A binder for this site on a glyoxalase/bleomycin resistance/dioxygenase superfamily protein faced a mixed chemical problem. Phenylalanine, methionine and leucine side chains formed a greasy patch across strands and helical turns, while an adjoining loop presented another phenylalanine among charged and polar groups. Covering such a surface meant burying hydrocarbon while leaving polar atoms with a partner or with access to water.

Target sequence: MSAKKNNFAIVSIAPILVRRCHKQAGNRPYPTRPPNLPSSRQGIAMSDQPKIFVNLAVKNLDRAVAFYTQLGYTFNAKFTDENATCMIVGENIFVMLLVEPFFQSFTKKSICDTSKSVEALLGLLAESREKVDELVEKAIAAGAVIPKEPTDYGFMYQRSYEDLDGHTWEVFYMDPNAEPHAAQQ

Starting design, an 88-residue minibinder: SALPYLVKMAVPMMLQGVEGEPEETAKRVREAGDKLAEAAANGESVDTLKALLAELREAAKGAQSPKMKKKSAKGVAVLQEEIEEEEQ

In silico complex, binder last:
């Protein structure tokens, strides 16, 4: 039984996360429920969840692997050699780390110079404020650059780090018990 | 499924170093690899993918360097395992 899941792709934080939680139970334009195999058996539809493979260029693969290993990530050895590896972030979420010459072989555009430009912001939901801090402190211990101070909006707590190749992660927690920041008085 | 993407990644990983092989071997290996990747992207059957992988394995037997022999053996084994998992 693979992972439970959780799911997020690359997200900009605010709009998508705020909207995802409303759902209607009890309404039945469709068959109400499958009998007796609840978890991965709601028919084939559950196997149709998208997977994402984010490709990041690195200057030194062993160094990048060591960095993410210190954060607690693991890798798919089947897709690993001296030029590339597949980091397992979640059940359907993978990060391919490719040395720059190999990354370059897939595109005619220049690889982003992360010392001067931001290519993307990778948002990662954590289970608690403590898990946000735990991951970011591991990143600091592994040599990450911290681009900004932690931000606490009440309903969301966020910290950011840049890995050793300048790729930016935003690690955040959504507090289900907090009032929205803009809504408080 | 992720099989088309995984084939798209695995074939180029396996082909690193093919440039140092005899031109005829390099051409055969690249053509067989591209054919397998295209078939996977088009959603062709598992039986078709197995047959194309066998063609790639045969083409790779022409490899001369130890590095290319090792990469091709690993790549074929990985691709076979992924195709068989899709069958299940």
């Amino acid at each position: 039984m693979s992972a439970k899941k959780n799911n997020f792709a690359i997200v900009s934080i605010a709009p998508i996360l705020v909207r995802r939680c409303h759902k209607q139970a009890g309404n039945r334009p469709y068959p109400t429920r499958p009998p007796n195999l609840p978890s991965s058996r709601q028919g084939i539809a559950m196997s149709d969840q998208p997977k994402i493979f984010v490709n990041l260029a690195v200057k030194n693969l062993d160094r990048a692997v060591a960095f993410y290993t210190q954060l607690g990530y693991t890798f798919n050895a089947k897709f690993t050699d001296e030029n590339a590896t597949c980091m397992i972030v979640g059940e359907n979420i993978f990060v391919m780390l490719l040395v720059e010459p190999f990354f370059q072989s897939f595109t005619k555009k220049s690889i982003c110079d992360t010392s001067k430009s931001v290519e993307a912001l990778l948002g990662l939901l954590a289970e608690s404020r403590e898990k946000v801090d735990e991951l970011v402190e591991k990143a600091i211990a592994a040599g990450a650059v911290i681009p900004k101070e932690p931000t606490d909006y009440g309903f969301m707590y966020q910290r950011s780090y840049e890995d050793l190749d300048g790729h930016t992660w935003e690690v955040f927690y959504m507090d289900p018990n907090a009032e929205p920041h803009a809504a408080q008085q | 499924s992720a099989l088309p993407y995984l084939v798209k990644m695995a074939v180029p990983m396996m082909l690193q170093g093919v440039e140092g092989e005899p031109e005829e071997t390099a051409k055969r290996v690249r053509e067989a690899g591209d054919k397998l990747a295209e078939a996977a992207a088009n959603g062709e059957s598992v039986d078709t993918l197995k047959a194309l992988l066998a063609e790639l394995r045969e083409a790779a037997k022409g490899a001369q360097s130890p590095k290319m022999k090792k990469k091709s053996a690993k790549g074929v084994a990985v691709l076979q395992e992924e195709i068989e998992e899709e069958e299940q």

The binder's first helix lay over the greasy patch, and its fourth followed the target loop from A77 to N83. All structures here were predicted, and every outcome was computed from them rather than measured. Each mutant was made from the working design, the best so far, and compared with it.

## Mutant 1: position 16

Q16->T shortened a first-helix glutamine that hydrogen-bonded to target N83 and lay against N83 and F102. The prediction put the mutant about level, so the working design stayed as it was. In a shifted pose, threonine kept the hydrogen bond and the F102 contact, suggesting that a small polar residue could do much the same job. Elsewhere, binder A2 and E81 lost their packing against target K51 and K78, respectively.

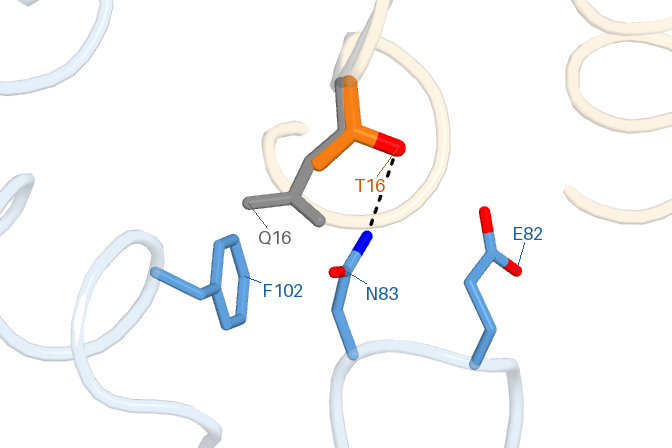
Q16->T beside target E82, N83 and F102, with the old binder laid onto the new pose, the old side chain gray, the new one orange and target residues blue. Each close-up shows one of several predicted models, with close polar atoms joined by dashes; a bond that most other predictions lack is treated as absent in the text.

## Mutant 2: positions 16 and 71

Q16->N/K71->R changed the same glutamine and a fourth-helix lysine that formed salt bridges with target D81 and E82. This mutant came out behind, and it could not be placed reliably on the target. Both swaps preserved chemical class, so altered reach or shape may have mattered, but neither could be blamed alone.

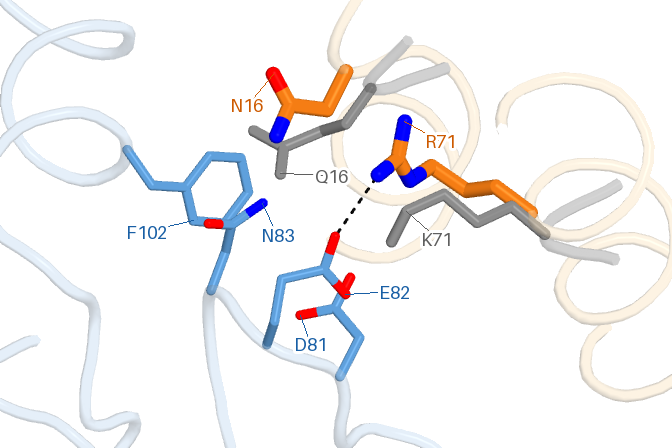
Q16->N/K71->R beside target D81, E82, N83 and F102.

## Mutant 3: position 74

K74->R replaced a fourth-helix lysine that hydrogen-bonded to the backbone of target A77 and T80. The mutant fell behind in the prediction, with no dependable pose. Since the charge was unchanged, lysine's compact ammonium group may have suited the loop's carbonyls better than arginine's broad, flat tip.

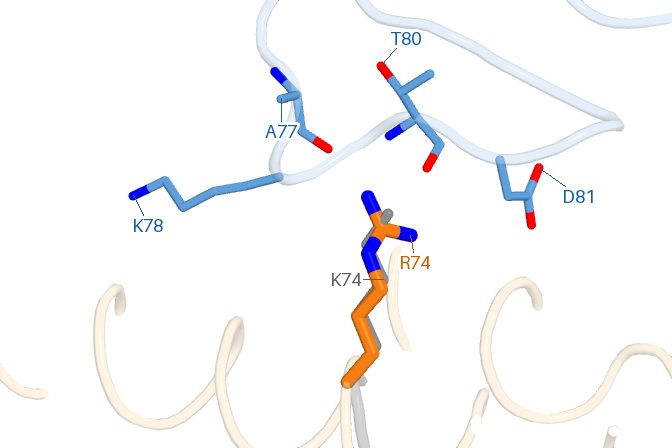
K74->R laid onto the earlier pose, with target A77, K78, T80 and D81.

## Mutant 4: positions 13 and 16

M13->Y/Q16->Y put tyrosines on neighboring turns of the first helix. Binder M13 had nestled among target F79, T80, D81, A84 and F102, while Q16 met N83 and F102. The pair came out far behind, and its placement was uncertain. A rigid ring might not have fitted where flexible methionine did, although either tyrosine could have caused crowding.

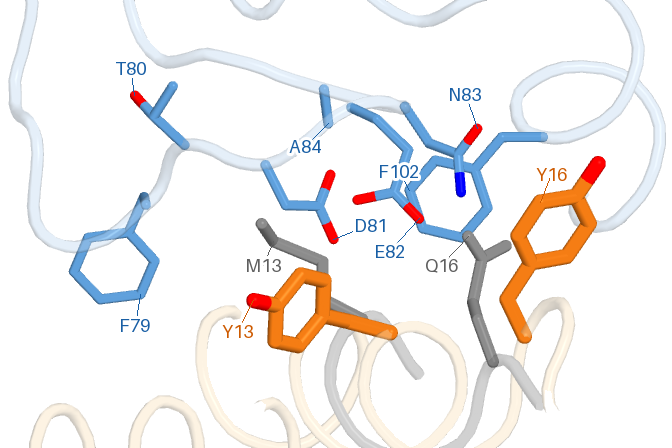
M13->Y/Q16->Y laid onto the earlier pose, with target F79, T80, D81, E82, N83, A84 and F102.

## Mutant 5: positions 5 and 9

Y5->F/M9->W altered the first helix over the greasy patch. Binder Y5 had touched target F53 and hydrogen-bonded to N55, and M9 had rested against target M96, L98 and F106. The prediction left this mutant far behind, without a trustworthy pose. Tryptophan may have been too bulky, but this comparison could not separate that from the loss of the tyrosine hydroxyl.

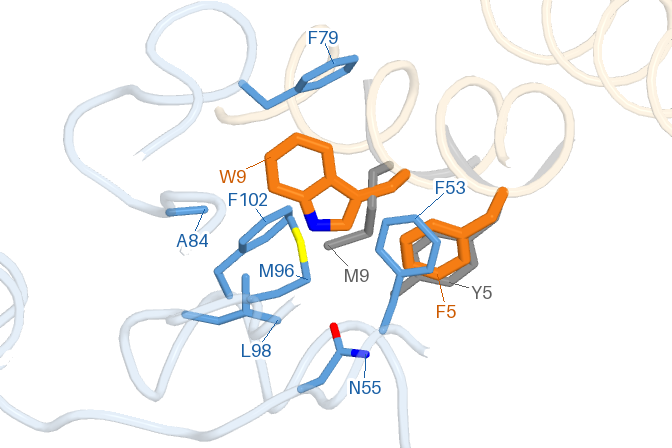
Y5->F/M9->W among target F53, N55, F79, A84, M96, L98 and F102.

## Mutant 6: position 10

A10->E introduced an acid where a first-helix alanine just grazed target F79. It came out behind, and no clear arrangement of the complex emerged. A carboxylate is costly to strip of water, and the neighboring phenyl ring probably offered little in return.

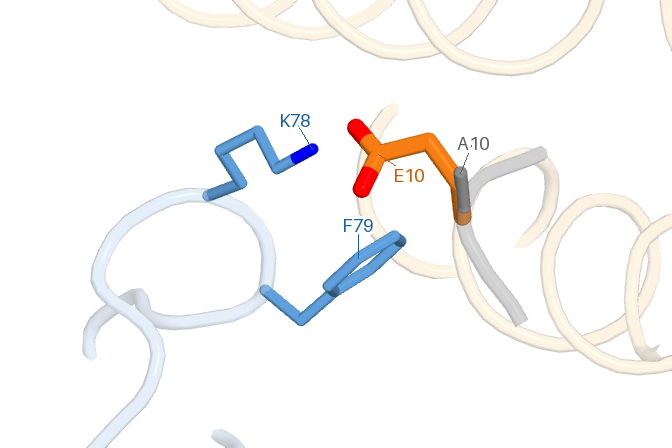
A10->E near target K78 and F79.

## Mutant 7: position 78

V78->L enlarged a fourth-helix valine that sat against target K78 and F79. The mutant finished behind the working design, and its contacts could not be assigned with confidence. Leucine is also hydrophobic, so the likely difficulty was fitting a longer side chain against the loop.

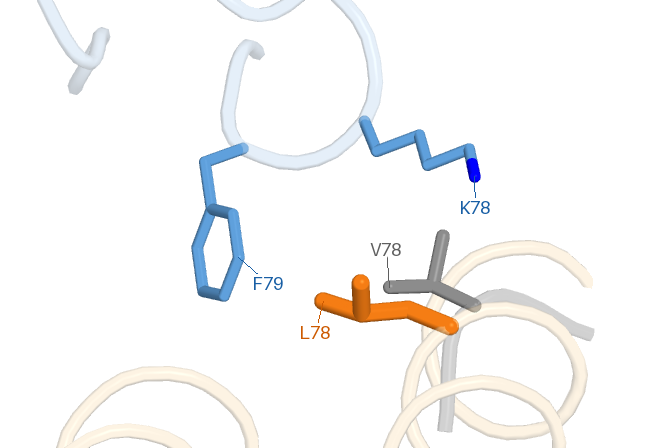
V78->L next to target K78 and F79.

## Mutant 8: positions 5 and 78

Y5->L/V78->M removed the tyrosine that met target F53 and N55 and lengthened the residue facing target K78 and F79. This combination landed far behind, with no settled pose. Loss of the aromatic ring and crowding at the loop were both plausible causes.

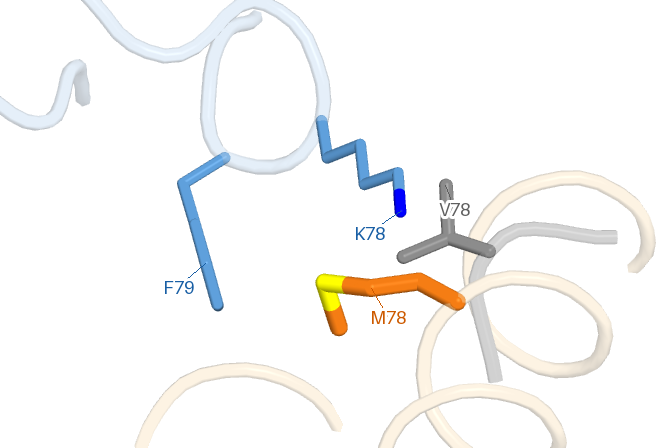
The V78->M swap with target K78 and F79.

## Mutant 9: positions 9 and 71

M9->I/K71->E replaced the methionine lying on target M96, L98 and F106 and reversed the charge paired with target D81 and E82. In the prediction it trailed far behind, and its position on the target was unresolved. Glutamate would be expected to repel the acidic loop, and branched isoleucine may have lacked methionine's reach, but their shares of the loss were unknown.

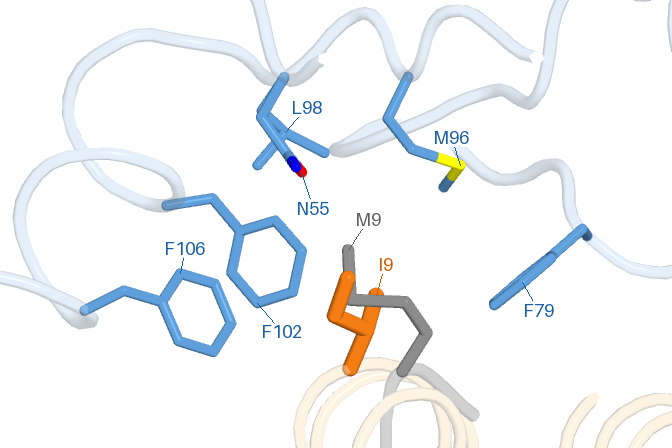
The M9->I swap with target N55, F79, M96, L98, F102 and F106.

## Mutant 10: position 82

E82->R reversed the charge of the binder's own E82, a fourth-helix residue that formed a salt bridge with target K78 and touched F79. This single swap put the mutant far behind. No reliable pose remained, plausibly because attraction to the target lysine had become repulsion.

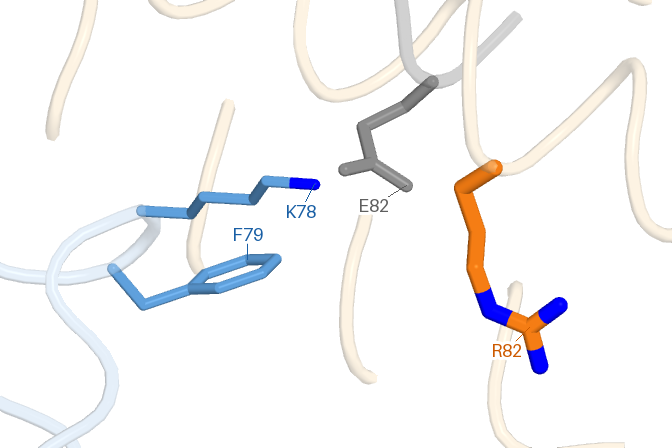
Binder E82->R beside target K78 and F79.

## Mutant 11: position 29

V29->I added a carbon to a second-helix residue that had no persistent contact with the target. The mutant came out ahead and became the working design. Isoleucine made no steady target contact either, but the pose shifted and binder E85 lost its salt bridge to target K78. The contacts did not explain the gain; a change in the binder's internal packing was one possibility.

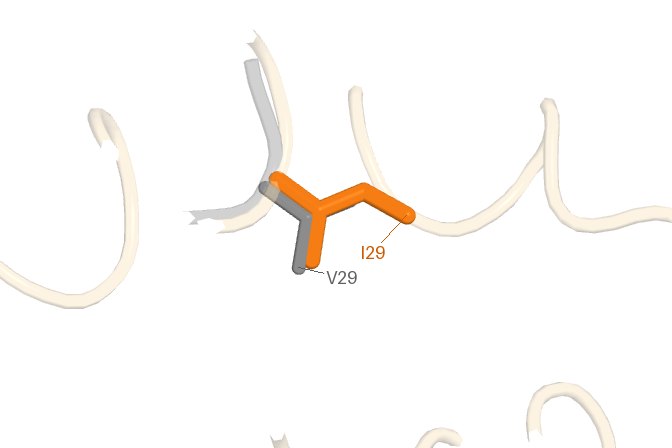
V29->I, with the old binder laid onto the new pose and no target residue close enough to draw.

## Mutant 12: positions 8 and 85

K8->F/E85->Y placed aromatic rings in the first and fourth helices. Binder K8 had only brushed target F106, and E85 now had no regular partner. The result fell behind the working design. Binder Y85 reached target R28, but F8 found no lasting contact. In the shifted pose, binder L6 left target F53, Q16 lost its hydrogen bond to target N83, and K71 lost its salt bridge to target D81. Those losses probably outweighed the new contact.

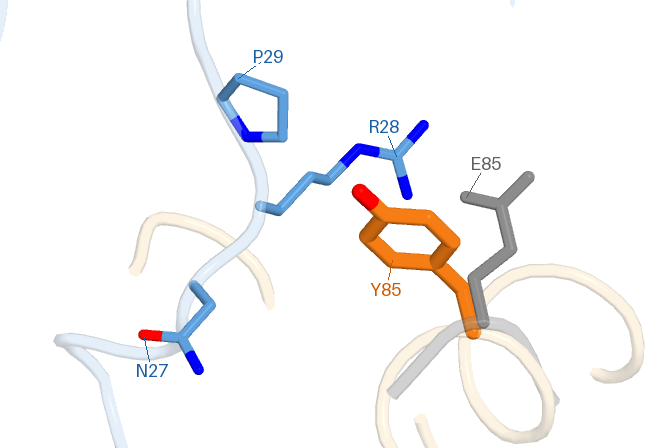
E85->Y near target N27, R28 and P29, with the old binder laid onto the new pose.

## Mutant 13: positions 1 and 81

S1->Y/E81->V changed the binder's terminal serine, which had no steady target contact, and a fourth-helix glutamate paired with target K78. The mutant came out far behind and could not be positioned convincingly. Removing the salt bridge was a likely cause, though the tyrosine may have contributed.

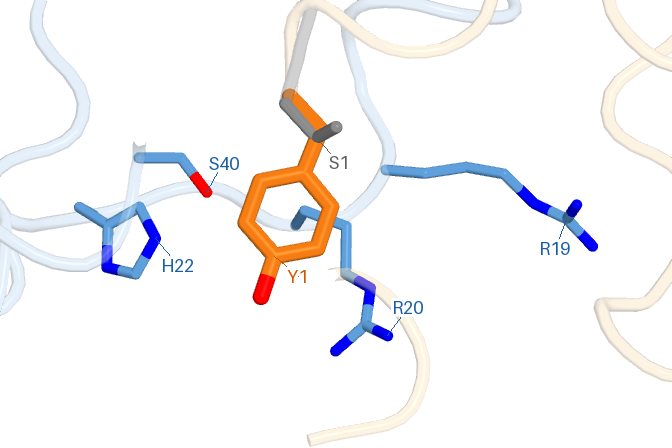
S1->Y laid onto the earlier pose, with target R19, R20, H22 and S40.

## Mutant 14: positions 12 and 16

P12->N/Q16->T replaced a first-helix proline resting on target F102 and F106, together with the glutamine hydrogen-bonded to target N83. The prediction placed this mutant ahead, and both swaps joined V29->I in the working design. Binder N12 kept the proline's partners, while T16 lay against target N83 and F102. As the pose shifted, binder M9 traded target L98 for M96, and E85 regained its salt bridge to target K78.

Proline lacks the backbone NH that helices use for hydrogen bonding, so its removal may have let the helix settle differently. Q16->T alone had made little difference, which pointed toward P12->N, but that comparison preceded V29->I and the swaps may have acted together.

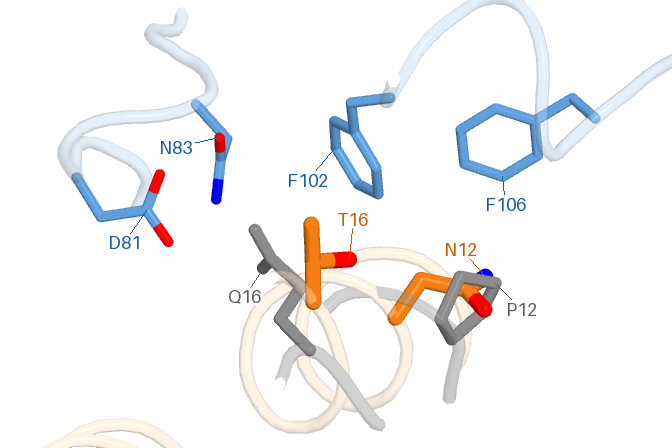
P12->N/Q16->T with target D81, N83, F102 and F106.

## Mutant 15: positions 5 and 77

Y5->F/A77->K removed the hydroxyl from the tyrosine that touched target F53 and hydrogen-bonded to N55. It also replaced the binder's fourth-helix A77, which had no consistent target contact. This pair came out ahead and was carried forward.

Binder F5 gave up the hydrogen bond and lay against target F53 and M96, while K77 found no steady partner. The pose moved, bringing binder K8 onto target F106 and M9 onto target F79, and T16 exchanged packing for a hydrogen bond with target N83. A plain phenyl ring may have suited the greasy patch, although a contribution from the lysine could not be excluded. The result also cast suspicion on tryptophan in mutant 5, which had shared Y5->F.

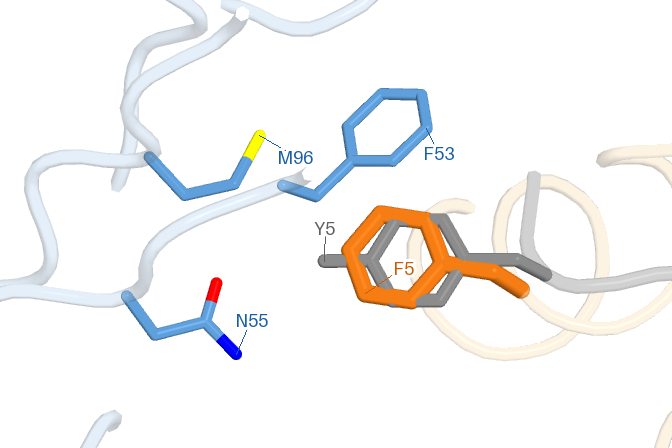
The Y5->F swap with target F53, N55 and M96.

## Mutant 16: position 5

F5->I exchanged the ring touching target F53 and M96 for a branched aliphatic side chain. The mutant dropped far behind in the prediction. Isoleucine still met target F53 but no longer reached M96. Hydrophobicity alone was apparently insufficient, and a need for the ring's size and flatness also fitted the earlier mutant containing Y5->L.

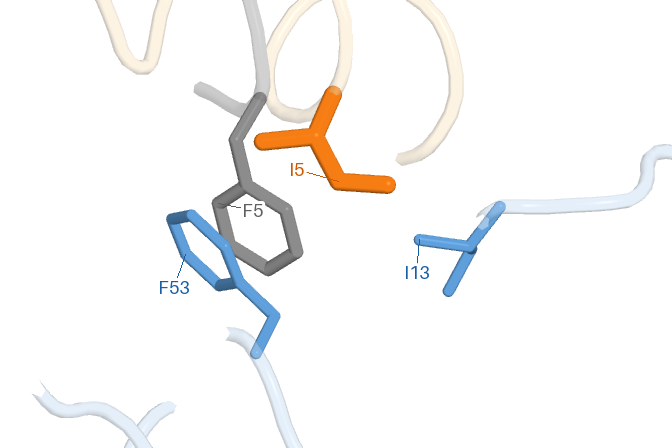
F5->I near target I13 and F53, with the old binder laid onto the new pose.

## Mutant 17: positions 13 and 82

M13->Q/E82->D put an amide in place of the methionine surrounded by target F79, T80, D81, A84 and F102, and shortened the binder acid that met target K78 and F79. It came out far behind, with no credible pose. Burying a polar group and pulling a carboxylate back from its partner could each have been costly, but neither was tested alone.

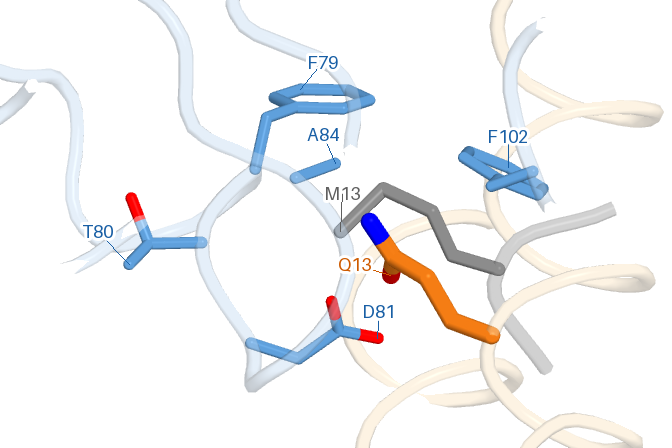
M13->Q laid onto the earlier pose, with target F79, T80, D81, A84 and F102.

## What the predictions favored

The best design overall was mutant 15, which carried Y5->F/P12->N/Q16->T/V29->I/A77->K. It came out far ahead of the starting design, with a confidently predicted interface.

Final sequence: SALPFLVKMAVNMMLTGVEGEPEETAKRIREAGDKLAEAAANGESVDTLKALLAELREAAKGAQSPKMKKKSAKGVKVLQEEIEEEEQ

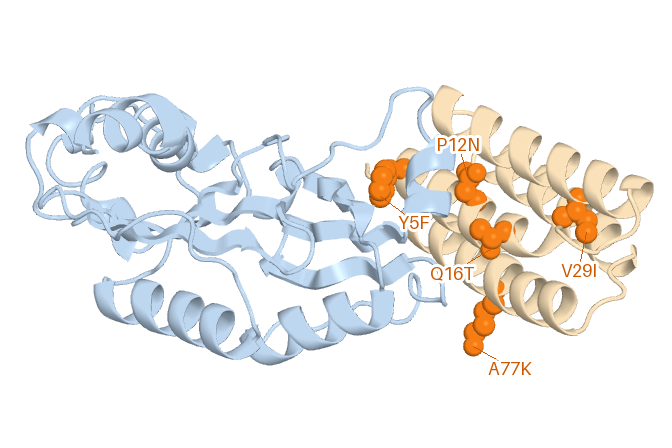
The whole final complex, with the target pale blue, the binder pale orange and side chains that differ from the start as orange spheres.

On the first helix, the predictions favored a closely fitted hydrophobic face: an aromatic ring at binder position 5 against target F53 and M96, supported by binder A2 and L6, and flexible methionines at 9 and 13 around target F79 and F102. Asparagine at 12 and threonine at 16 suited the stretch facing target F106, F102 and N83. Isoleucine at 29 was preferred to valine despite making no steady target contact.

On the fourth helix, they favored charges that complemented the loop. Binder K67 paired with target E82, K71 paired with target D81 and E82, and K74 hydrogen-bonded to the loop backbone. Binder glutamates 81 and 82 engaged target K78, and a compact valine at binder position 78 fitted against target K78 and F79.

The clearest changes to avoid, from single swaps in the binder, were isoleucine at 5, glutamate at 10, arginine at 74 or 82, and leucine at 78. Paired swaps warned, less decisively, against replacing either interface methionine or disturbing the charges at 71 and 81. Even conservative swaps often came out behind, so predicted binding at this site appeared to depend on side-chain length and shape as well as on charge and hydrophobicity.